Client: The target is thiol reductase thioredoxin from Gammaproteobacteria.

Target sequence: MTTGYPDFNPDYRDDAPTIVDVEAWAGYAILEFGASWCGHCLSAEPVIKNVLVDHPQLPHIRIADGRGKKLGRLFRVKLWPTLILLKDGQEIMRLVRPTRIAEVSDLLAVI

Starting minibinder: QEEEEELEEDLYLLEKMRDSFLFALRLLEELIDSGASAEEIAAAVRFIMRMLKQMFLEMQEFLEELEEEAEEEQQ

A model of the two together, with the target as the first chain:
């Protein structure tokens, strides 16, 4: 029996890329900031996944954010989850606490 | 200015913990109001327990950092 609740949200990585690494990336990518214990992140996960399964070539990096986390501070993350769309290492758009598939689809429409 | 930045980081973490705690309470309320089965409620409780354990690990790291700062100030 499945309850619809994830056991654990293991995809938020503590070993974030450095800002230098990010700025050197080519092409489009999504950074998702949050934490494994974040309720809103868990609520948004199926919405985000629903859209991203149609973009398998788009890198999607889930990064743990919190106190003293440099990458989240550099991107001025305020709420979780925050999705940041990058082009050639530069932020071109962001989406905060998505609740609807259309919001995530709209984020990717500029690709 | 450095003290203000540290306070902002502390508040940032505490706010996120508060938000997630309230989310968990809301989830349990919704399950009770919807008449969820005992199995569904047990699964939600297990999920919330794991979430709270992760939050306590973050809190432990936070408290350790505060203790180190307090010890340095006493020197």
């Amino acid at each position: 029996m499945t309850t619809g609740y994830p056991d654990f949200n293991p995809d938020y990585r503590d070993d974030a890329p450095t800002i230098v690494d990010v700025e050197a990336w080519a092409g489009y990518a999504i950074l998702e900031f949050g934490a494994s214990w974040c309720g809103h992140c868990l609520s948004a996960e199926p919405v985000i996944k629903n859209v991203l399964v149609d973009h398998p070539q788009l890198p999607h990096i889930r990064i743990a954010d919190g106190r003293g986390k440099k990458l989240g501070r550099l991107f001025r993350v305020k709420l979780w989850p925050t999705l940041i769309l990058l082009k050639d290492g530069q932020e071109i758009m962001r989406l905060v606490r998505p609740t609807r598939i259309a919001e995530v689809s709209d984020l990717l429409a500029v690709i | 200015q450095e003290e203000e930045e540290e306070l902002e980081e502390d508040l940032y973490l505490l706010e996120k913990m508060r938000d997630s705690f309230l989310f968990a309470l809301r989830l349990l309320e919704e399950l009770i109001d919807s008449g969820a089965s005992a199995e569904e409620i047990a699964a939600a409780v297990r999920f919330i327990m794991r979430m709270l354990k992760q939050m306590f690990l973050e809190m432990q790291e936070f408290l350790e950092e505060l203790e180190e700062e307090a010890e340095e100030e006493q020197q």

Consultant: All the structures and binding effects we discuss are computed, and none is measured.

Client: The first step pairs E9L with K16R in the binder's first helix. Glu9 forms a salt bridge with the target's Arg73 and a hydrogen bond to its Gly68 backbone. Lys16 lies against target Trp37, Leu79 and Trp80 and bonds to the Lys78 backbone. Does the pair gain affinity?

Consultant: No, predicted affinity falls, and the variant has no reliable pose from which to read contacts. Leucine cannot make the polar bonds of Glu9, and arginine may fit poorly between the tryptophans, but either mutation could be responsible.

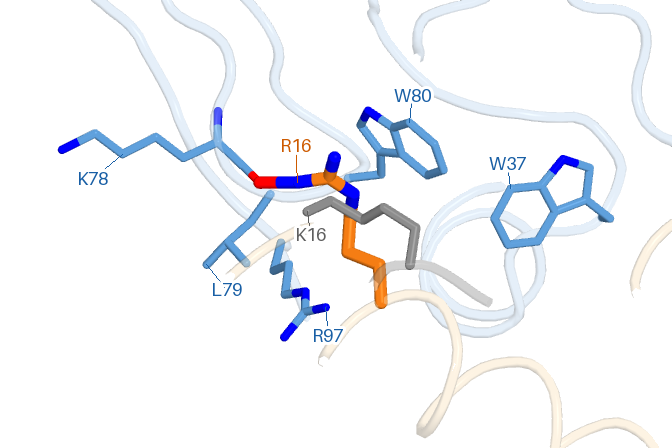
K16R beside target Trp37, Lys78, Leu79 and Trp80, with the old side chain in gray, the new one in orange and target residues in blue. Here and below, any dashes link polar atoms that lie close in one sampled model; the text counts only contacts that most of the models share.

Client: Binder Tyr12 hydrogen-bonds to target Asp65, Arg73, Trp80 and the Val77 backbone, and also touches Gly66 and Lys78. Imagine a version differing only by Y12V. How does it compare?

Consultant: Its predicted affinity is lower, and its placement is uncertain. Valine is short and has no hydroxyl, so it probably leaves this pocket unfilled and its polar groups without a partner.

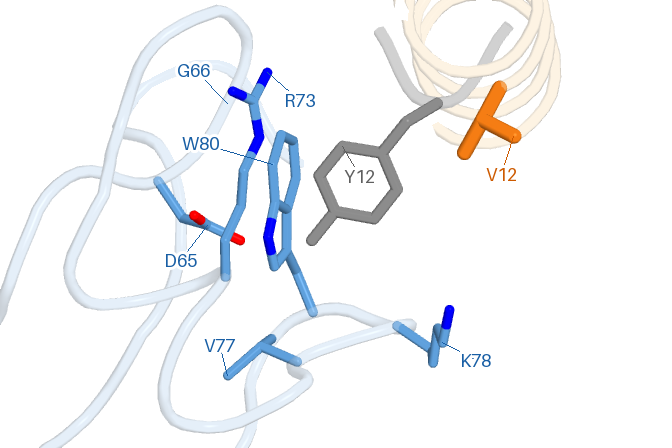
Y12V among target Asp65, Arg73, Val77 and Trp80.

Client: Leu31, further along the first helix, only grazes the target's Tyr5. How does L31D affect recognition?

Consultant: Recognition suffers in the prediction, with no dependable pose. So faint a contact hardly explains that. Aspartate is a poor helix former and may disturb the binder's own packing.

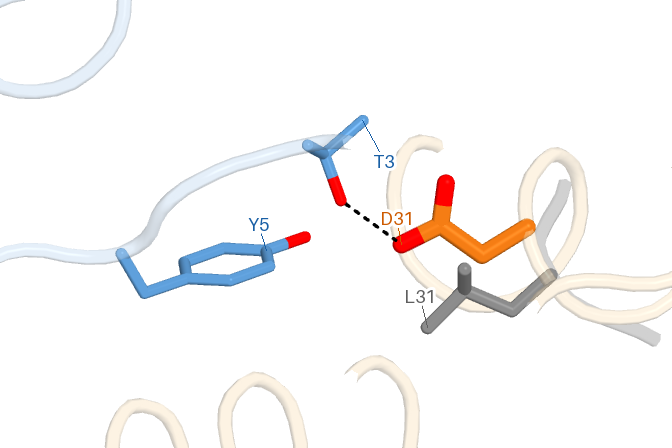
L31D near target Thr3 and Tyr5.

Client: Binder Asp10 makes a salt bridge with target Arg67. Suppose we introduce D10P. What happens?

Consultant: Binding is expected to weaken, and the docking becomes unclear. Proline removes the charge and lacks the backbone hydrogen a helix needs, so it may also distort the stretch carrying Tyr12.

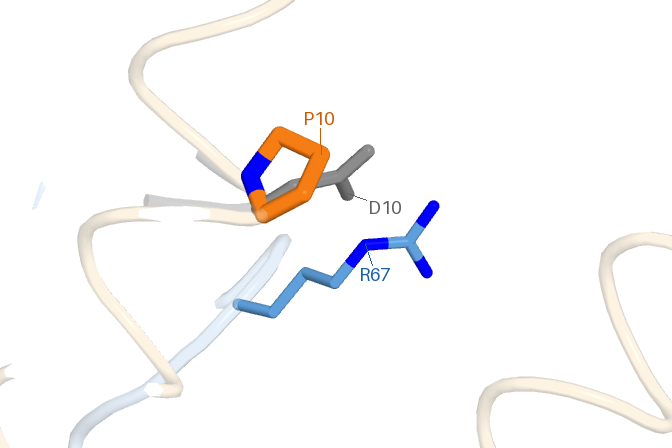
D10P near target Arg67, with the variant laid onto the earlier design's pose.

Client: In the second helix, Glu58 rests against target Trp37, and Glu65 pairs with target Arg67. Do E58A and E65K together raise affinity?

Consultant: No, predicted affinity drops sharply, and no trustworthy pose emerges. Alanine would cover less of Trp37, while lysine would bring a positive charge toward an arginine. This step cannot separate the two effects.

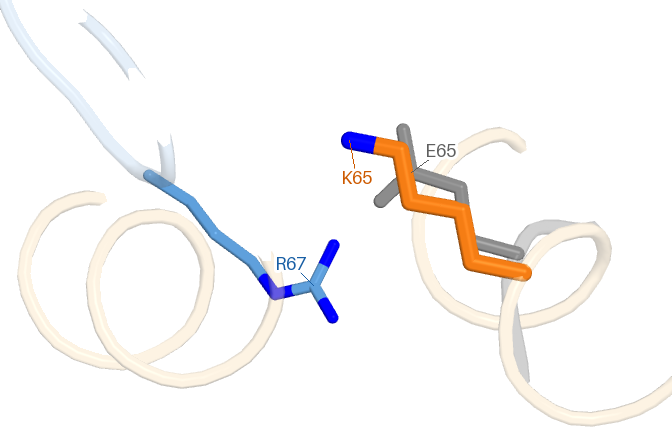
E65K near target Arg67, with the variant laid onto the earlier design's pose.

Client: Binder Leu13 sits against target Trp37 and Arg67. Picture it with L13K alone. How does affinity compare?

Consultant: It is predicted to be much lower, with the binding mode unresolved. Leucine offers a nonpolar surface to the tryptophan ring and the arginine's stalk. Lysine probably fits that space less well and places like charges together.

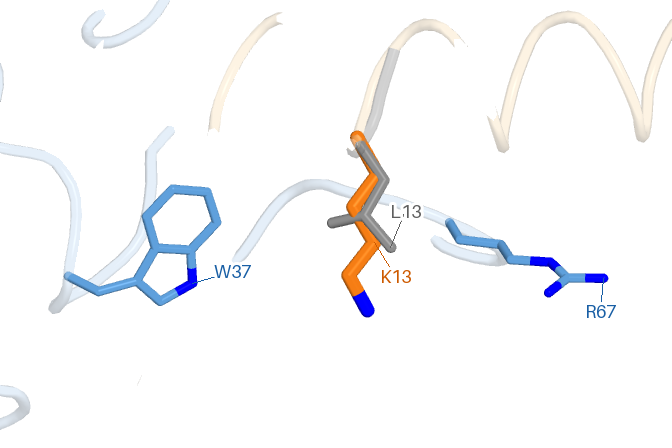
L13K with target Trp37 and Arg67.

Client: Back to the binder's Glu9, the partner of target Arg73 and Gly68. What does E9K do to recognition?

Consultant: Modelled recognition worsens, and the pose is unreliable. With target Arg67 and Arg73 both nearby, a positive side chain is likely to be repelled.

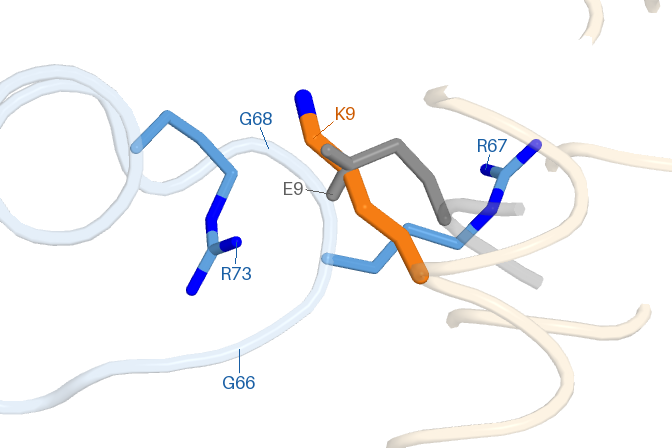
E9K near target Gly66, Arg67, Gly68 and Arg73.

Client: Suppose we combine K16Y and E39W. Binder Lys16 reaches the target's Lys78 backbone alongside Trp37 and Trp80, while binder Glu39 has no lasting target contact. What happens to binding?

Consultant: It is predicted to weaken greatly, without a credible pose. A rigid tyrosine may not fit where the flexible lysine does, though the new tryptophan could also contribute.

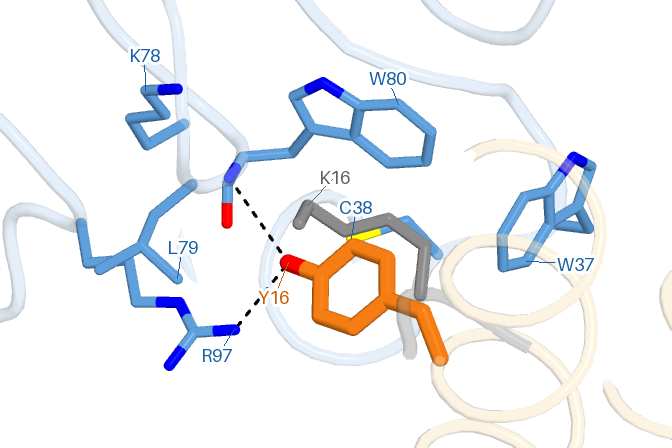
K16Y among target Trp37, Lys78, Leu79 and Trp80.

Client: The binder's Phe23 lies against target Gly39 and Ser43. Is F23H a gain-of-affinity mutation?

Consultant: No, it reduces predicted affinity and leaves the placement in doubt. Histidine is smaller and more polar, so it probably covers this part of the target helix less well.

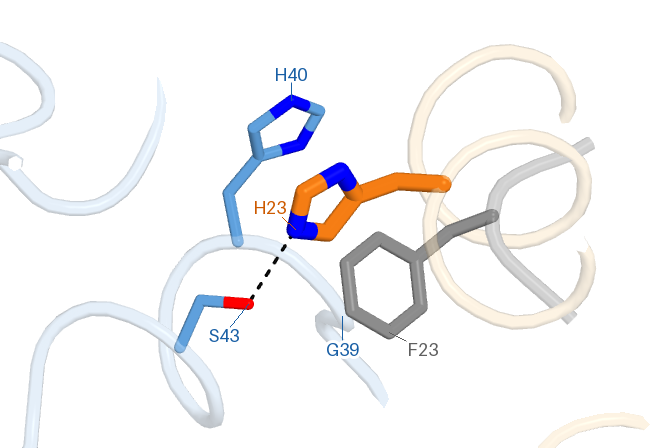
F23H beside target Gly39, His40 and Ser43.

Client: Imagine Y12T, at the binder tyrosine that bonds to target Asp65, Arg73 and Trp80. How does that version compare?

Consultant: Predicted affinity is lower, again with no settled pose. Threonine has a hydroxyl, but presumably holds it too near the backbone to reach those partners. Together with the valine result, this suggests that the ring's length and bulk matter.

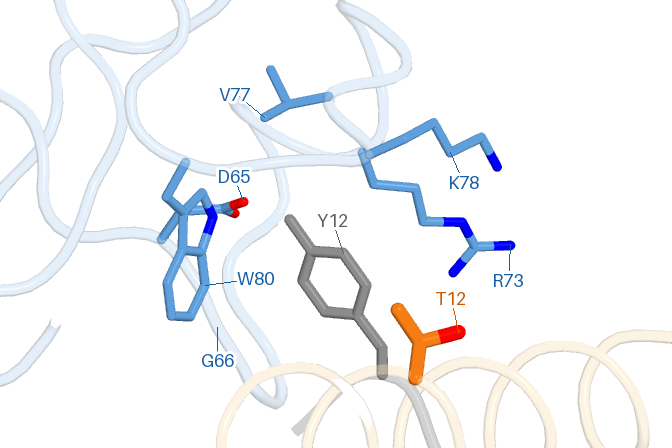
Y12T among target Asp65, Arg73, Val77 and Trp80.

Client: Binder Lys16 and Glu58 both touch target Trp37, and Lys16 also meets Leu79, Trp80 and the Lys78 backbone. How do K16R and E58A together affect recognition?

Consultant: It suffers badly in the prediction, and the pose is uncertain. Changing both neighbours may spoil the fit around Trp37. Each mutation has appeared in another unfavorable pair, but neither has been seen alone.

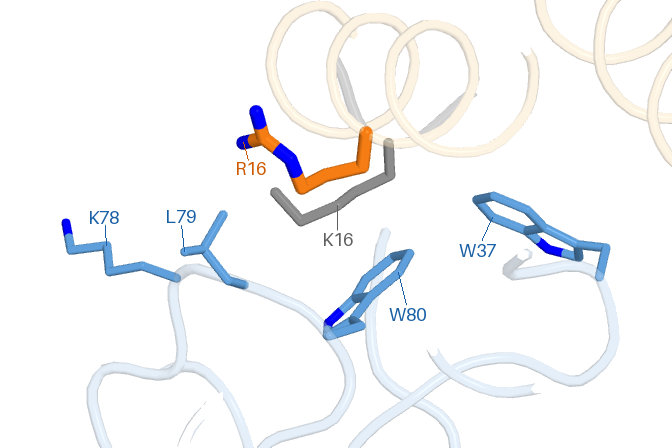
K16R beside target Trp37, Lys78, Leu79 and Trp80.

Client: Glu40, in the binder's second helix, just brushes target Tyr5. Suppose it changes by E40Q. What follows?

Consultant: Predicted binding weakens, with no reliable docking. The contacts do not explain this loss from so mild a change. The working design remains the starting sequence.

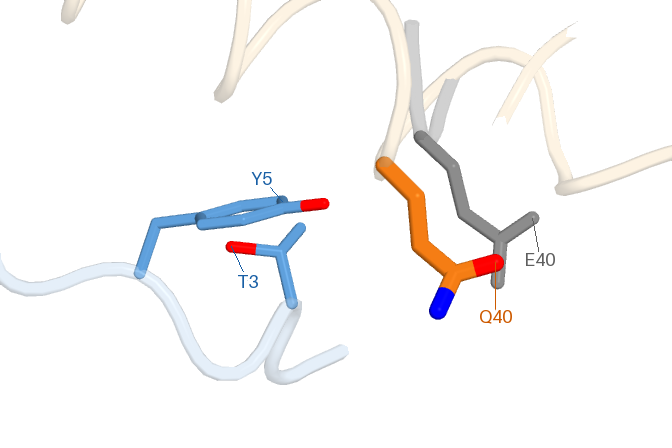
E40Q near target Thr3 and Tyr5, with the variant laid onto the earlier design's pose.

Client: Now take E9D with F47M. Binder Glu9 engages target Arg73 and the Gly68 backbone, and Phe47, in the second helix, lies against target Tyr5, Pro6 and Leu42. Does this pair gain affinity?

Consultant: Yes, predicted affinity improves greatly, and this becomes the working design. Asp9 keeps the Gly68 hydrogen bond and rests against Arg67, giving up the Arg73 salt bridge. Met47 retains only the Leu42 contact. The shorter acid may suit the target loop, or flexible methionine may let the helices settle more comfortably. Neither can take the credit alone, but that salt bridge appears dispensable.

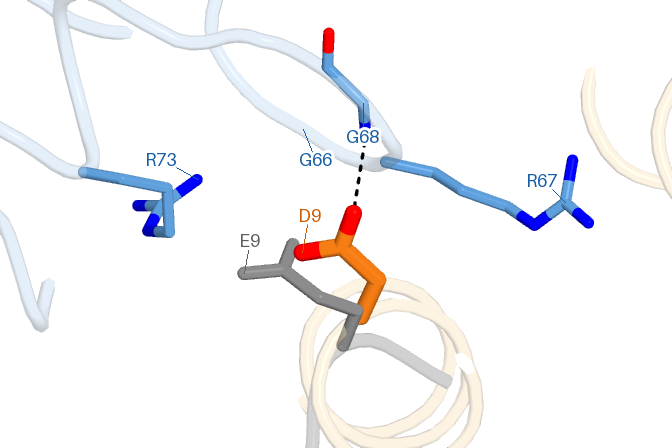
E9D near target Gly66, Arg67, Gly68 and Arg73.

Client: Binder Ala43 makes no persistent contact with the target. Imagine the working design with A43F added. How does it compare?

Consultant: Predicted affinity is comparable. The phenylalanine finds no lasting partner either, so its bulk apparently adds nothing to the interface. We keep alanine.

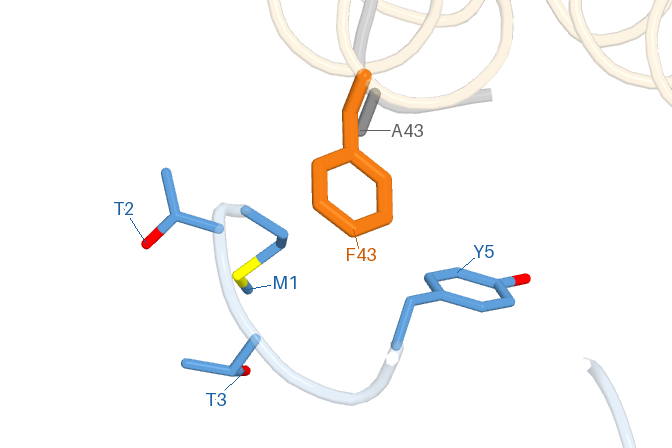
A43F near target Met1, Thr2, Thr3 and Tyr5.

Client: Binder Ser20 touches target Trp37 and hydrogen-bonds to the Gly39 backbone, while binder Leu66 skims target Arg67. What do S20R and L66I do to recognition?

Consultant: Predicted recognition is far poorer, and the binder adopts a different pose. Arg20 now forms a salt bridge and a backbone hydrogen bond with target Glu91, and Ile66 has no stable contact. Arginine is plausibly too large for the serine's spot, although the pairing prevents firm blame. A new salt bridge need not make up for a displaced interface.

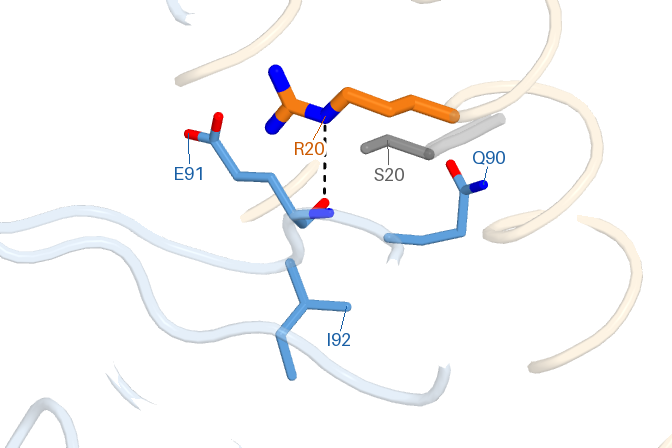
S20R near target Gln90, Glu91 and Ile92, with the old binder laid onto the new pose.

Client: The binder's Arg50 has no consistent partner on the target. Suppose we introduce R50T. What happens?

Consultant: Little change in binding is predicted. Thr50 also stays out of steady contact, which probably explains the tolerance. The working design keeps arginine.

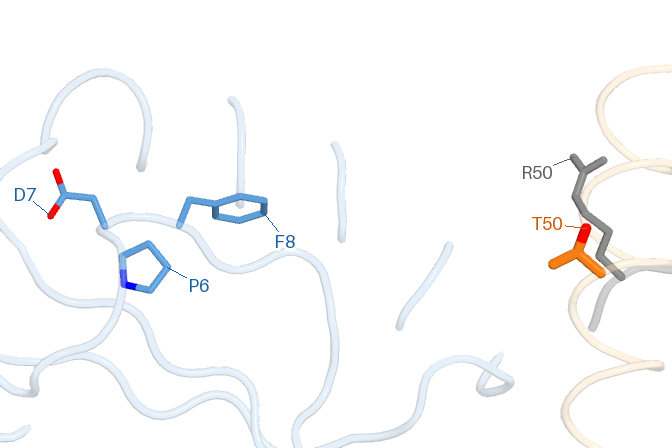
R50T near target Pro6, Asp7 and Phe8.

Client: In the working design, Phe23 touches target Gly39, His40 and Ser43. Is F23W a gain-of-affinity mutation?

Consultant: Yes, predicted affinity improves, and Trp23 joins the working design. It lies against Gly39, His40 and Leu42, and hydrogen-bonds to Ser43 and the Gly39 backbone. Tryptophan combines a broad ring with a hydrogen-bond donor. Histidine can donate too yet fared worse, so the larger surface is probably important.

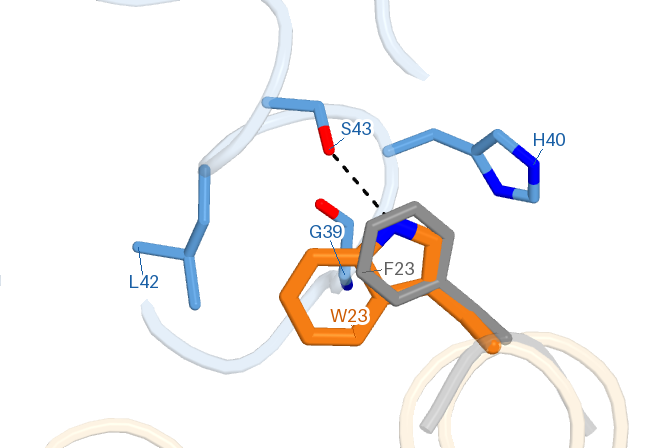
F23W against target Gly39, His40, Leu42 and Ser43.

Client: Imagine this design with Y12T and E58A. Binder Tyr12 still bonds to target Asp65, Arg73, Trp80 and the Val77 backbone, and Glu58 leans on target Trp37. How does affinity compare?

Consultant: It is predicted to be much lower, so both are dropped. Thr12 has no steady contact, and Ala58 scarcely reaches Trp37. Binder Asp9 loses its bond to Gly68, Leu13 leaves Arg67, and Asp19 loses a salt bridge with target Arg97. Binder Ser20 gains contact with Trp37, and Arg50 picks up target Leu42 and Glu45, apparently without compensating. Losing the tyrosine probably loosens the first helix, consistent with Y12T alone, but the share due to E58A is unknown.

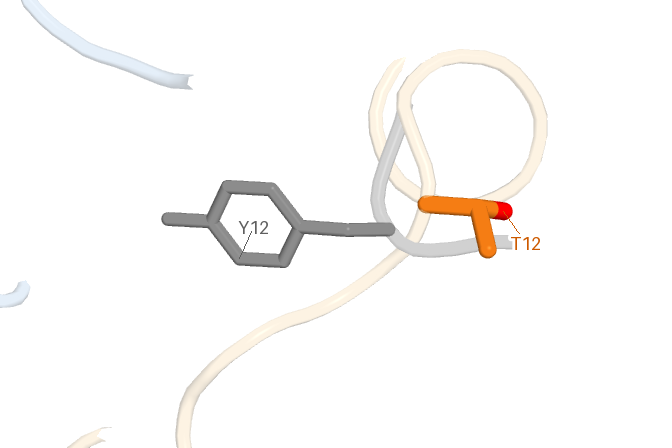
Y12T, with the old binder laid onto the new pose and no target residue close enough to be drawn.

Client: Which design comes out best overall?

Consultant: The one carrying E9D, F23W and F47M. It is predicted to bind far better than the start, and its interface is modelled with confidence.

Final sequence: QEEEEELEDDLYLLEKMRDSFLWALRLLEELIDSGASAEEIAAAVRMIMRMLKQMFLEMQEFLEELEEEAEEEQQ

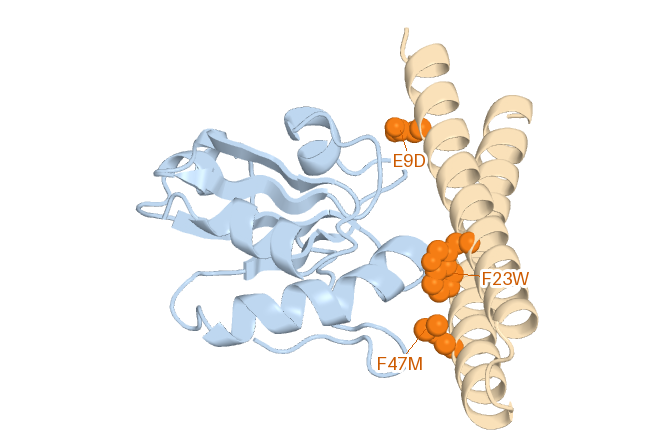
The final complex, with the target in pale blue, the binder in pale orange and the side chains that differ from the start as orange spheres.

Client: What does this target want from a binder?

Consultant: The predictions favor a first helix with tyrosine at 12, long enough to bond with target Asp65, Arg73 and Trp80, and tryptophan at 23 covering the target helix around Gly39 and Ser43. They favor enclosing target Trp37 with binder Leu13, Met17, Met51, Gln54 and Met55, though only Leu13 among these was varied. Lys16, a small Ser20 and Glu58 are also best retained there, on evidence from paired mutations.

The target's arginines appear to prefer acids: binder Asp9, Asp10, Glu65 and Glu69 around Arg67, and Asp19 at Arg97. Asp9 is favored as a pair with Met47, which meets target Leu42.

The predictions argue against positive charge near Arg67 and Arg73, short side chains at 12, histidine at 23 and proline within the first helix. The changes tried at 43 and 50 make little difference, but those at 31 and 40 are unfavorable, so a residue at the edge of the interface is not necessarily free to change.